A minibinder against an L,D-transpeptidase-like protein

The surface that the binder covered on its target, an L,D-transpeptidase-like protein from Bacteroidota, was made of several strands, the loops beside them and a few helical residues. It mixed exposed aromatic and aliphatic side chains with charged groups. All structures and binding effects described here were inferred by computation, and none was observed in an experiment.

Target sequence: MPDLTLKVKEAKEFINKNALNDDFCILIDLGIHSGRKRFFVWDFKKNQVIDEFLVGHGCGDNQWSADNSKENPTFSNEVDSHRSSLGKYKLGKRGFSNWGVNINYIMHGLEKTNSNAVERIIVFHSWEAVSDEEIYPAGTPEGWGCPTISNKSFLALDPMIKNSQKPVLMWIYSSKTDEI

Starting binder sequence: MSRREERRRRRELIREIRRLMRELDRILPNSPLYQRYMENVPDDEDMEKMTLEDLEEQVSFLEVLLEHEKEKARQ

A model of the two together, with the target as the first chain:
Amino acid sequence: MPDLTLKVKEAKEFINKNALNDDFCILIDLGIHSGRKRFFVWDFKKNQVIDEFLVGHGCGDNQWSADNSKENPTFSNEVDSHRSSLGKYKLGKRGFSNWGVNINYIMHGLEKTNSNAVERIIVFHSWEAVSDEEIYPAGTPEGWGCPTISNKSFLALDPMIKNSQKPVLMWIYSSKTDEI
Amino acid sequence: MSRREERRRRRELIREIRRLMRELDRILPNSPLYQRYMENVPDDEDMEKMTLEDLEEQVSFLEVLLEHEKEKARQ
Repeated sequence: MPDLTLKVKEAKEFINKNALNDDFCILIDLGIHSGRKRFFVWDFKKNQVIDEFLVGHGCGDNQWSADNSKENPTFSNEVDSHRSSLGKYKLGKRGFSNWGVNINYIMHGLEKTNSNAVERIIVFHSWEAVSDEEIYPAGTPEGWGCPTISNKSFLALDPMIKNSQKPVLMWIYSSKTDEI
Repeated sequence: MSRREERRRRRELIREIRRLMRELDRILPNSPLYQRYMENVPDDEDMEKMTLEDLEEQVSFLEVLLEHEKEKARQ
């Protein structure tokens, strides 16, 4: 389990400032190898991680559905870059997806690094190709920039998001780029 | 809600979803985003399986996408 202390503190401050859901948030560290759990559900009341999942990132110039970048993805806010965008998002409207359990959430970028998320149609959804269990040293199959978790993981999380009265924070960052 | 009211509401929602999809198809033709958009729209078989709540959510979802595209066009 990575040390989330600093991220949780920053997330709470951001949530309070922006009137986001303050029961829980989602922290995704794309600096961790994609075969390891790196999608964290933080419960603010319990002050702990209550769920952790594998999550896919954008393949960039690599082959779609392969695992070529693993812990070294590249990032971009550009349309058609096939790359994940770092930054804080709020989860928006729930809708239909052709993938996984057929549910998605629009992701609204709240920073300059991810401001094009709605234009790029970046959505949070599931996919049966994403494992429930760690697969290291293999990586999670890579997509075109949408955060993607397993069907089981998504179904566990969906009621929490759907029933939230305020938008849920999803923060995508890389501990590799945060280090000096 | 009665069965008759539910069937009427379903038809209204499906009609609205189709209307929103036609609008988005008009403004996203041949864009690199078209395939991404198509991954987020139900076909007729999908809509038969969706609850009234699911259909209402899909209308709202498509409205967000459409409004964003209209704002982008205005610059």

The binder had 75 residues, so any higher number below belongs to the target. In the starting model, the binder's second helix ran past target N98, W99, R120, I121 and W144. Binder P42, D46, M50 and Q58 gathered around target F96, while the fourth helix crossed the strands at K93, R94 and I106 and reached E119. Each variant was made from the best design so far and compared with it.

E39Q/H68Y/K72A was computed against the starting design and came out strongly negative for binding. The variant had no reliable pose. Binder E39 had hydrogen-bonded to target N98 and W99, H68 had lain against V118 and bonded to the E119 backbone, and K72 had formed a salt bridge with E119. Alanine cannot make that bridge and tyrosine needs more room than histidine, so the hold on E119 may have suffered, although the three mutations could not be judged separately.

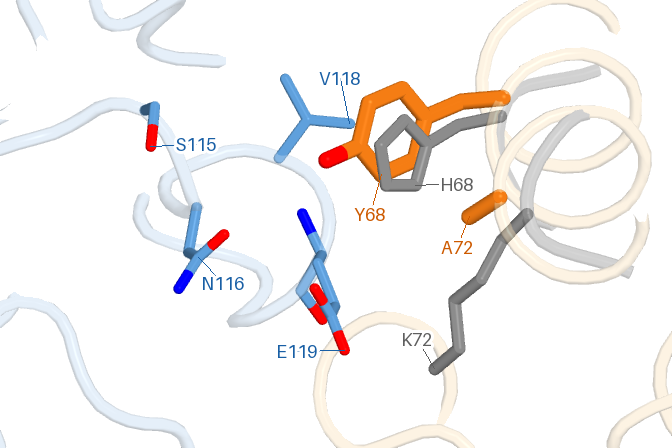
H68Y and K72A laid onto the starting pose near target V118 and E119, with old side chains in gray, new ones in orange and target residues in blue. Throughout, dashed lines are the polar contacts of just the one model drawn; the text goes by what most predictions agree on, which may be fewer bonds.

The predicted verdict on R36K/Y37F/E39L was greatly reduced binding. Binder R36 had rested on target I121 and W144; lysine kept I121 and bonded to the R120 backbone but no longer reached W144. L39 retained backbone bonding to N98 and contact with W99, without the hydrogen bond to W99. Position 37 only grazed I121 with either ring. Arginine's flat guanidinium group suits a tryptophan face, making the lost W144 contact one plausible cause.

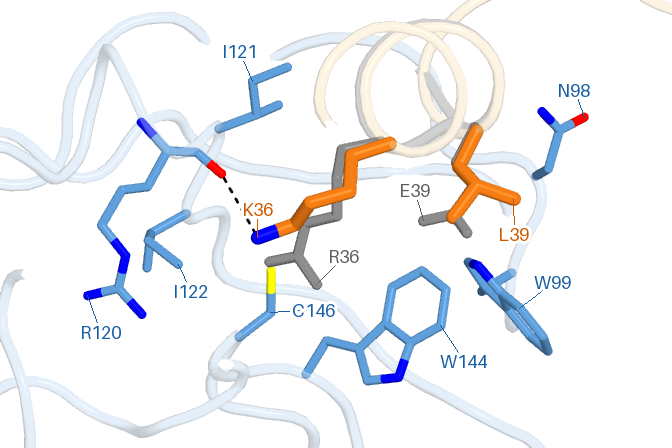
R36K and E39L with target N98, W99, R120, I121 and W144.

Modelled binding after R4G/V41T/K72A deteriorated sharply. Binder position 4 had no lasting target contact before or after, though glycine can weaken a helix. V41 had brushed target F96 and N98, and threonine brushed only N98. A72 gave up the salt bridge to E119, and farther away binder D54 lost its bridge to R94 and F61 its contact with K93. K72A had now appeared in two poor variants, both times with other mutations.

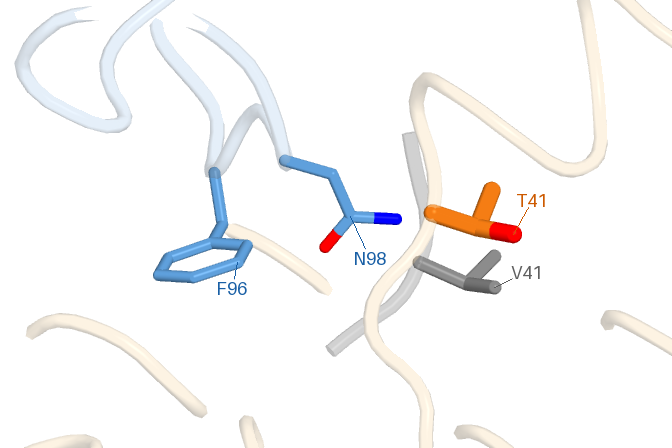
V41T beside target F96 and N98.

E39D/N40L/E53D probably left the binder holding the target more tightly, and this variant became the best design so far. Binder D39 preserved the contacts of E39 with target N98 and W99. Position 40 traded a hydrogen bond to N104 for nonpolar contact with I121 and V123, while the shorter D53 lost the salt bridge to K162. Elsewhere, binder F61 left V123 and gained R94, and P32 left D80. Covering two aliphatic side chains with leucine was an attractive explanation, but N40L was not tested alone.

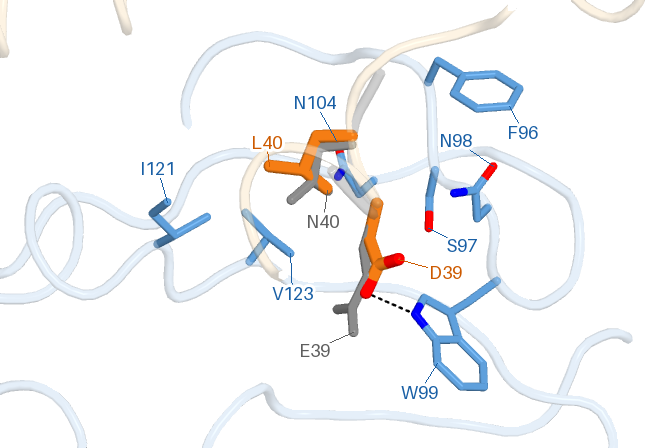
E39D and N40L among target N98, W99, N104, I121 and V123.

Grafting P42N onto the best design so far was predicted to loosen its grip severely. Binder P42 sat in the loop after the second helix with its ring against target F96, and with asparagine there the complex could not be placed with confidence. Asparagine is both more polar and more flexible, so the packing and the loop's shape may each have suffered.

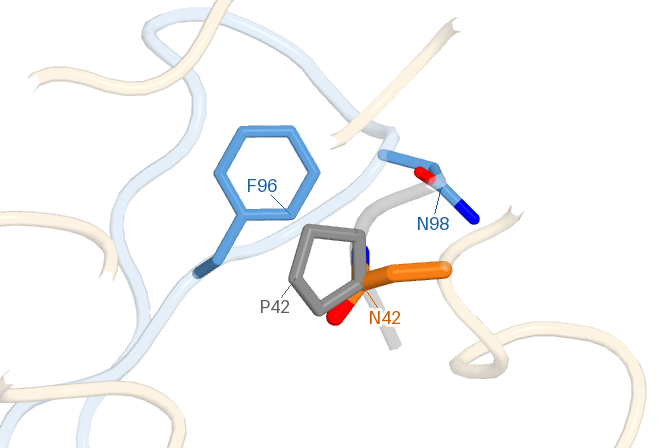
P42N next to target F96 and N98.

Applied to the same design, P42S strongly disfavored binding in the model. Again no dependable pose emerged. Serine is small enough that crowding was an unlikely cause, but it offers target F96 little nonpolar surface and does not restrain the backbone as proline does.

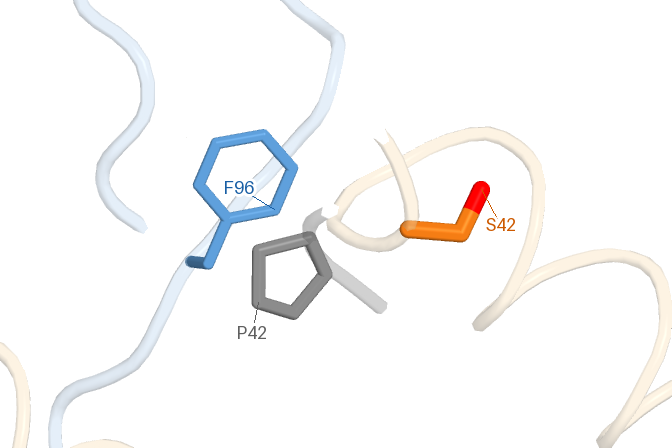
P42S laid onto the earlier design's pose beside target F96.

P42W, computed against the best design so far, was also heavily negative for binding. Tryptophan could in principle stack on target F96, yet the binder's placement was again uncertain. With polar, small and large aromatic replacements all faring badly, the likely requirement was proline's compact shape and fixed backbone, which hydrophobicity alone could not replace.

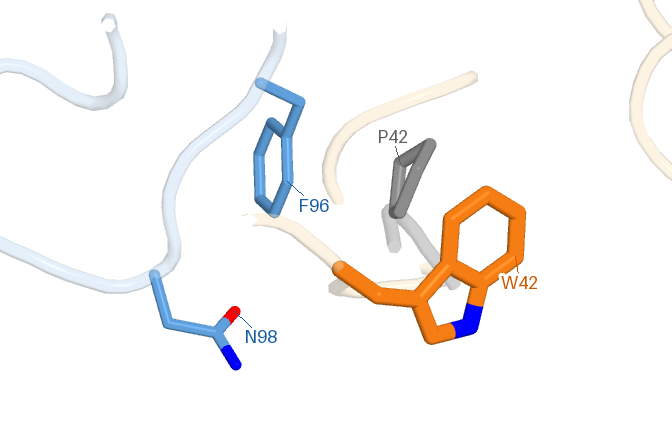
P42W laid onto the earlier design's pose near target F96 and N98.

For D39M, the computed verdict was essentially unchanged binding, and D39 stayed. Methionine lost the hydrogen bond to target W99 but lay against both W99 and N98, and the backbone-to-backbone bond with N98 persisted. Such a bond needs no particular side chain, which may explain why an acid and a nonpolar residue did about equally well.

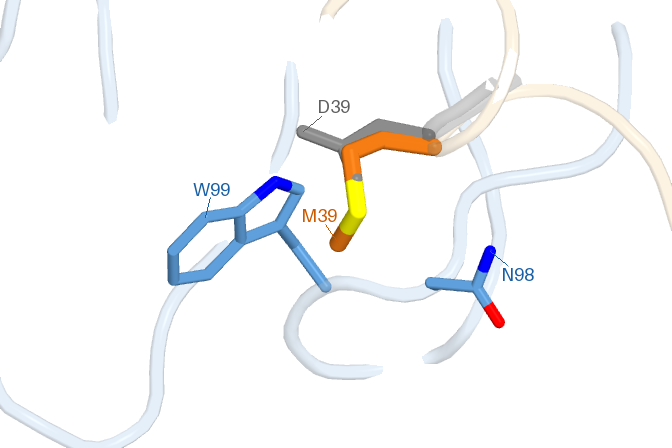
D39M with target N98 and W99.

Predicted binding after D39S/L40K/E57P fell steeply, leaving no trustworthy pose. The mutations shortened the binder side chain facing target W99, put a charge where L40 had covered I121 and V123, and removed the E57 salt bridge to R94. Proline also tends to break a helix, and position 57 lay within the fourth. Any of these changes might have contributed.

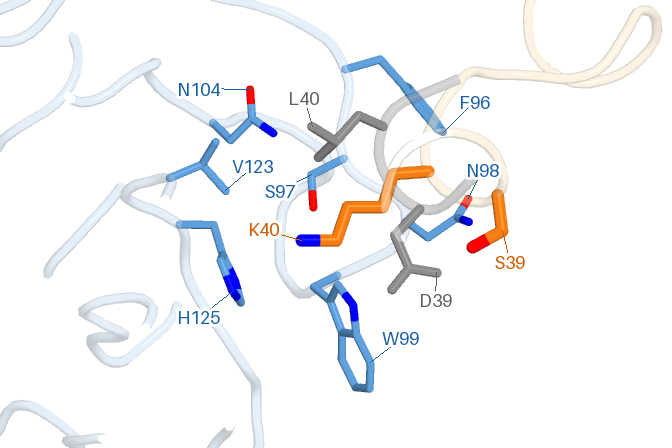
L40K and D39S laid onto the earlier design's pose near target N98, W99, N104 and V123.

Q58M probably left the binder holding the target far less tightly. Binder Q58 had both leaned on target F96 and hydrogen-bonded to its backbone, and the methionine variant could not be positioned reliably. Methionine is similar in length but lacks the amide, which suggested that the hydrogen bond mattered and that nonpolar bulk was no substitute.

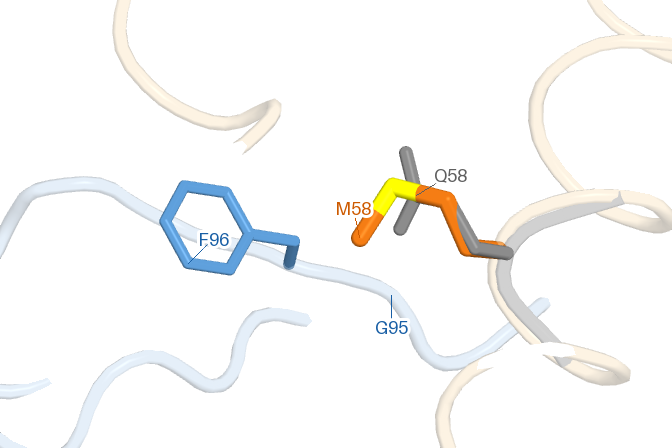
Q58M laid onto the earlier design's pose beside target G95 and F96.

Grafting L33S onto the best design so far improved its predicted grip, and the mutation was carried forward. Binder L33, in the second helix, had contacted target V79, R120 and I121. Serine kept only I121 of these and added a hydrogen bond to the E119 backbone. Binder P32 now settled against V79 and D80, and H68 gained a hydrogen bond to E119, while F61 lost contact with R94. A small polar residue may have let this end of the helix seat better against the target's exposed backbone.

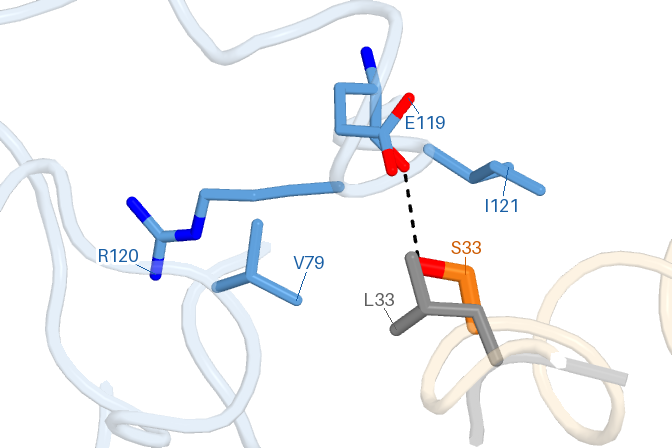
L33S among target V79, E119, R120 and I121.

Applied to this new best design, D39Q/L40Q/H68T was computed to disfavor binding strongly, and no credible pose was found. Binder D39 had bonded to target N98 and W99, L40 had by now come to lie on S97 and V123, and H68 had contacted V118 and E119. Glutamine made position 40 polar, and threonine may have been too short to replace histidine, but the variant did not separate these effects.

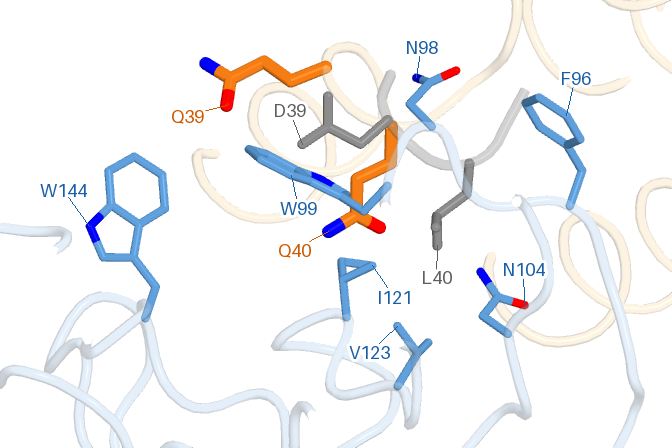
L40Q and D39Q near target N98, W99, N104, I121 and V123.

The computed outcome of S33G/P42S/M50F was markedly negative for binding. The pose was again unresolved. Glycine removed the hydroxyl from the binder position that had bonded to target E119, and the other two mutations altered residues lying against F96. Since P42S alone had been very damaging earlier, little could be concluded about S33G or M50F.

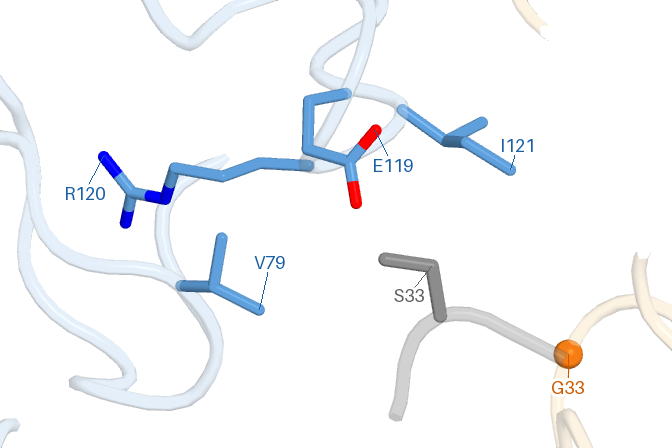
S33G laid onto the earlier design's pose near target V79, E119, R120 and I121.

The modelled verdict on L40Q alone was reduced binding. Glutamine left target S97 and V123, contacted W99 and made a backbone bond with N98. Binder Y37 gained contact with I121 and D39 a further bond to N98, but S33 lost both E119 and I121, and P32 lost V79. The second helix seemed to have shifted, consistent with a nonpolar residue at position 40 anchoring it on V123. The drop was smaller than with D39Q/L40Q/H68T.

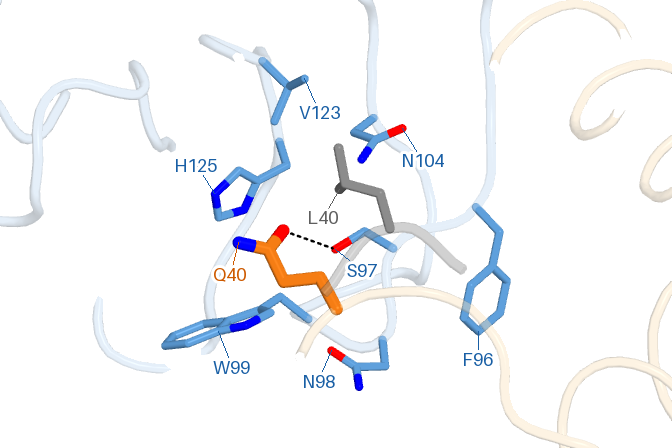
L40Q with target S97, N98, W99 and V123.

Predicted binding after D39Q alone remained comparable, and the mutation was not kept. Glutamine gave up the contacts with target W99, hydrogen-bonded to N98 and preserved the backbone pairing with it. Position 39 again looked tolerant, which pointed to the accompanying mutations as likelier causes in the poor variants containing Q39.

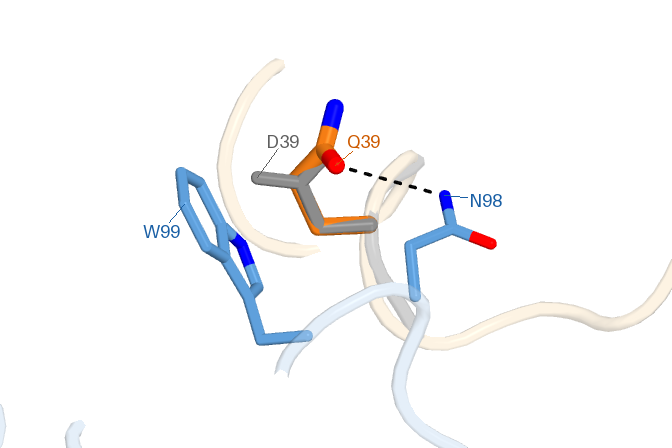
D39Q beside target N98 and W99.

L40I/D46N/F61M probably left the binder holding the target about as tightly, so the best design so far stood. Binder I40 kept target V123 and exchanged S97 for I121, and N46 lay on F96 as aspartate had. M61 retained K93, G95 and I106 but lost N104. Binder L65 gained contact with I106 and M38 bonded to N98, while R36 lost a bond to the W144 backbone. Each replacement conserved either shape or nonpolar character, though gains and losses could have cancelled.

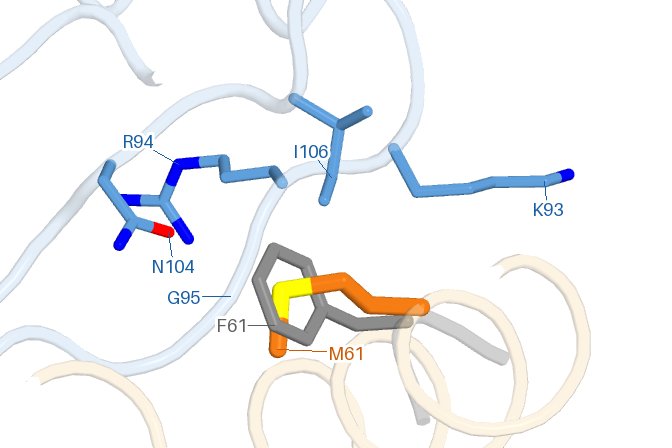
F61M with target K93, R94, G95, N104 and I106.

The best design overall carried L33S/E39D/N40L/E53D. It was predicted to bind far better than the starting design, and its modelled interface was confident. In that model binder D53 did form a salt bridge with target K162, as did E57.

Final binder sequence: MSRREERRRRRELIREIRRLMRELDRILPNSPSYQRYMDLVPDDEDMEKMTLDDLEEQVSFLEVLLEHEKEKARQ

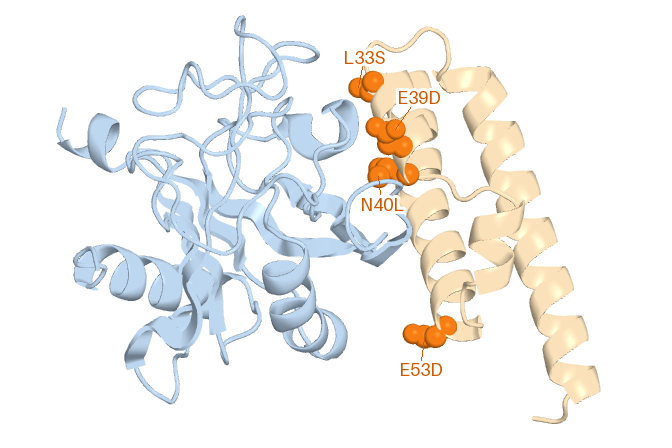
The whole final complex, with the target in pale blue, the binder in pale orange and the side chains that differ from the start as orange spheres.

On this target, the predictions favored a binder that enclosed F96 with proline at position 42 and a hydrogen-bonding glutamine at 58; every tested replacement of either was very costly. They favored an aliphatic residue at 40 against target V123, and serine over leucine at 33 near the E119 backbone. Position 39 accepted aspartate, methionine or glutamine, each with its backbone paired to target N98. Position 61 had a sizeable nonpolar side chain over K93, G95 and I106 in all the better designs.

With less certainty, the predictions supported keeping binder R36 on target W144, H68 and K72 at E119, and acids facing R94 and K162, since those positions were changed only in combination or not at all. The changes to avoid were replacing P42 or Q58, putting a polar residue at 40 and, probably, placing proline inside the fourth helix.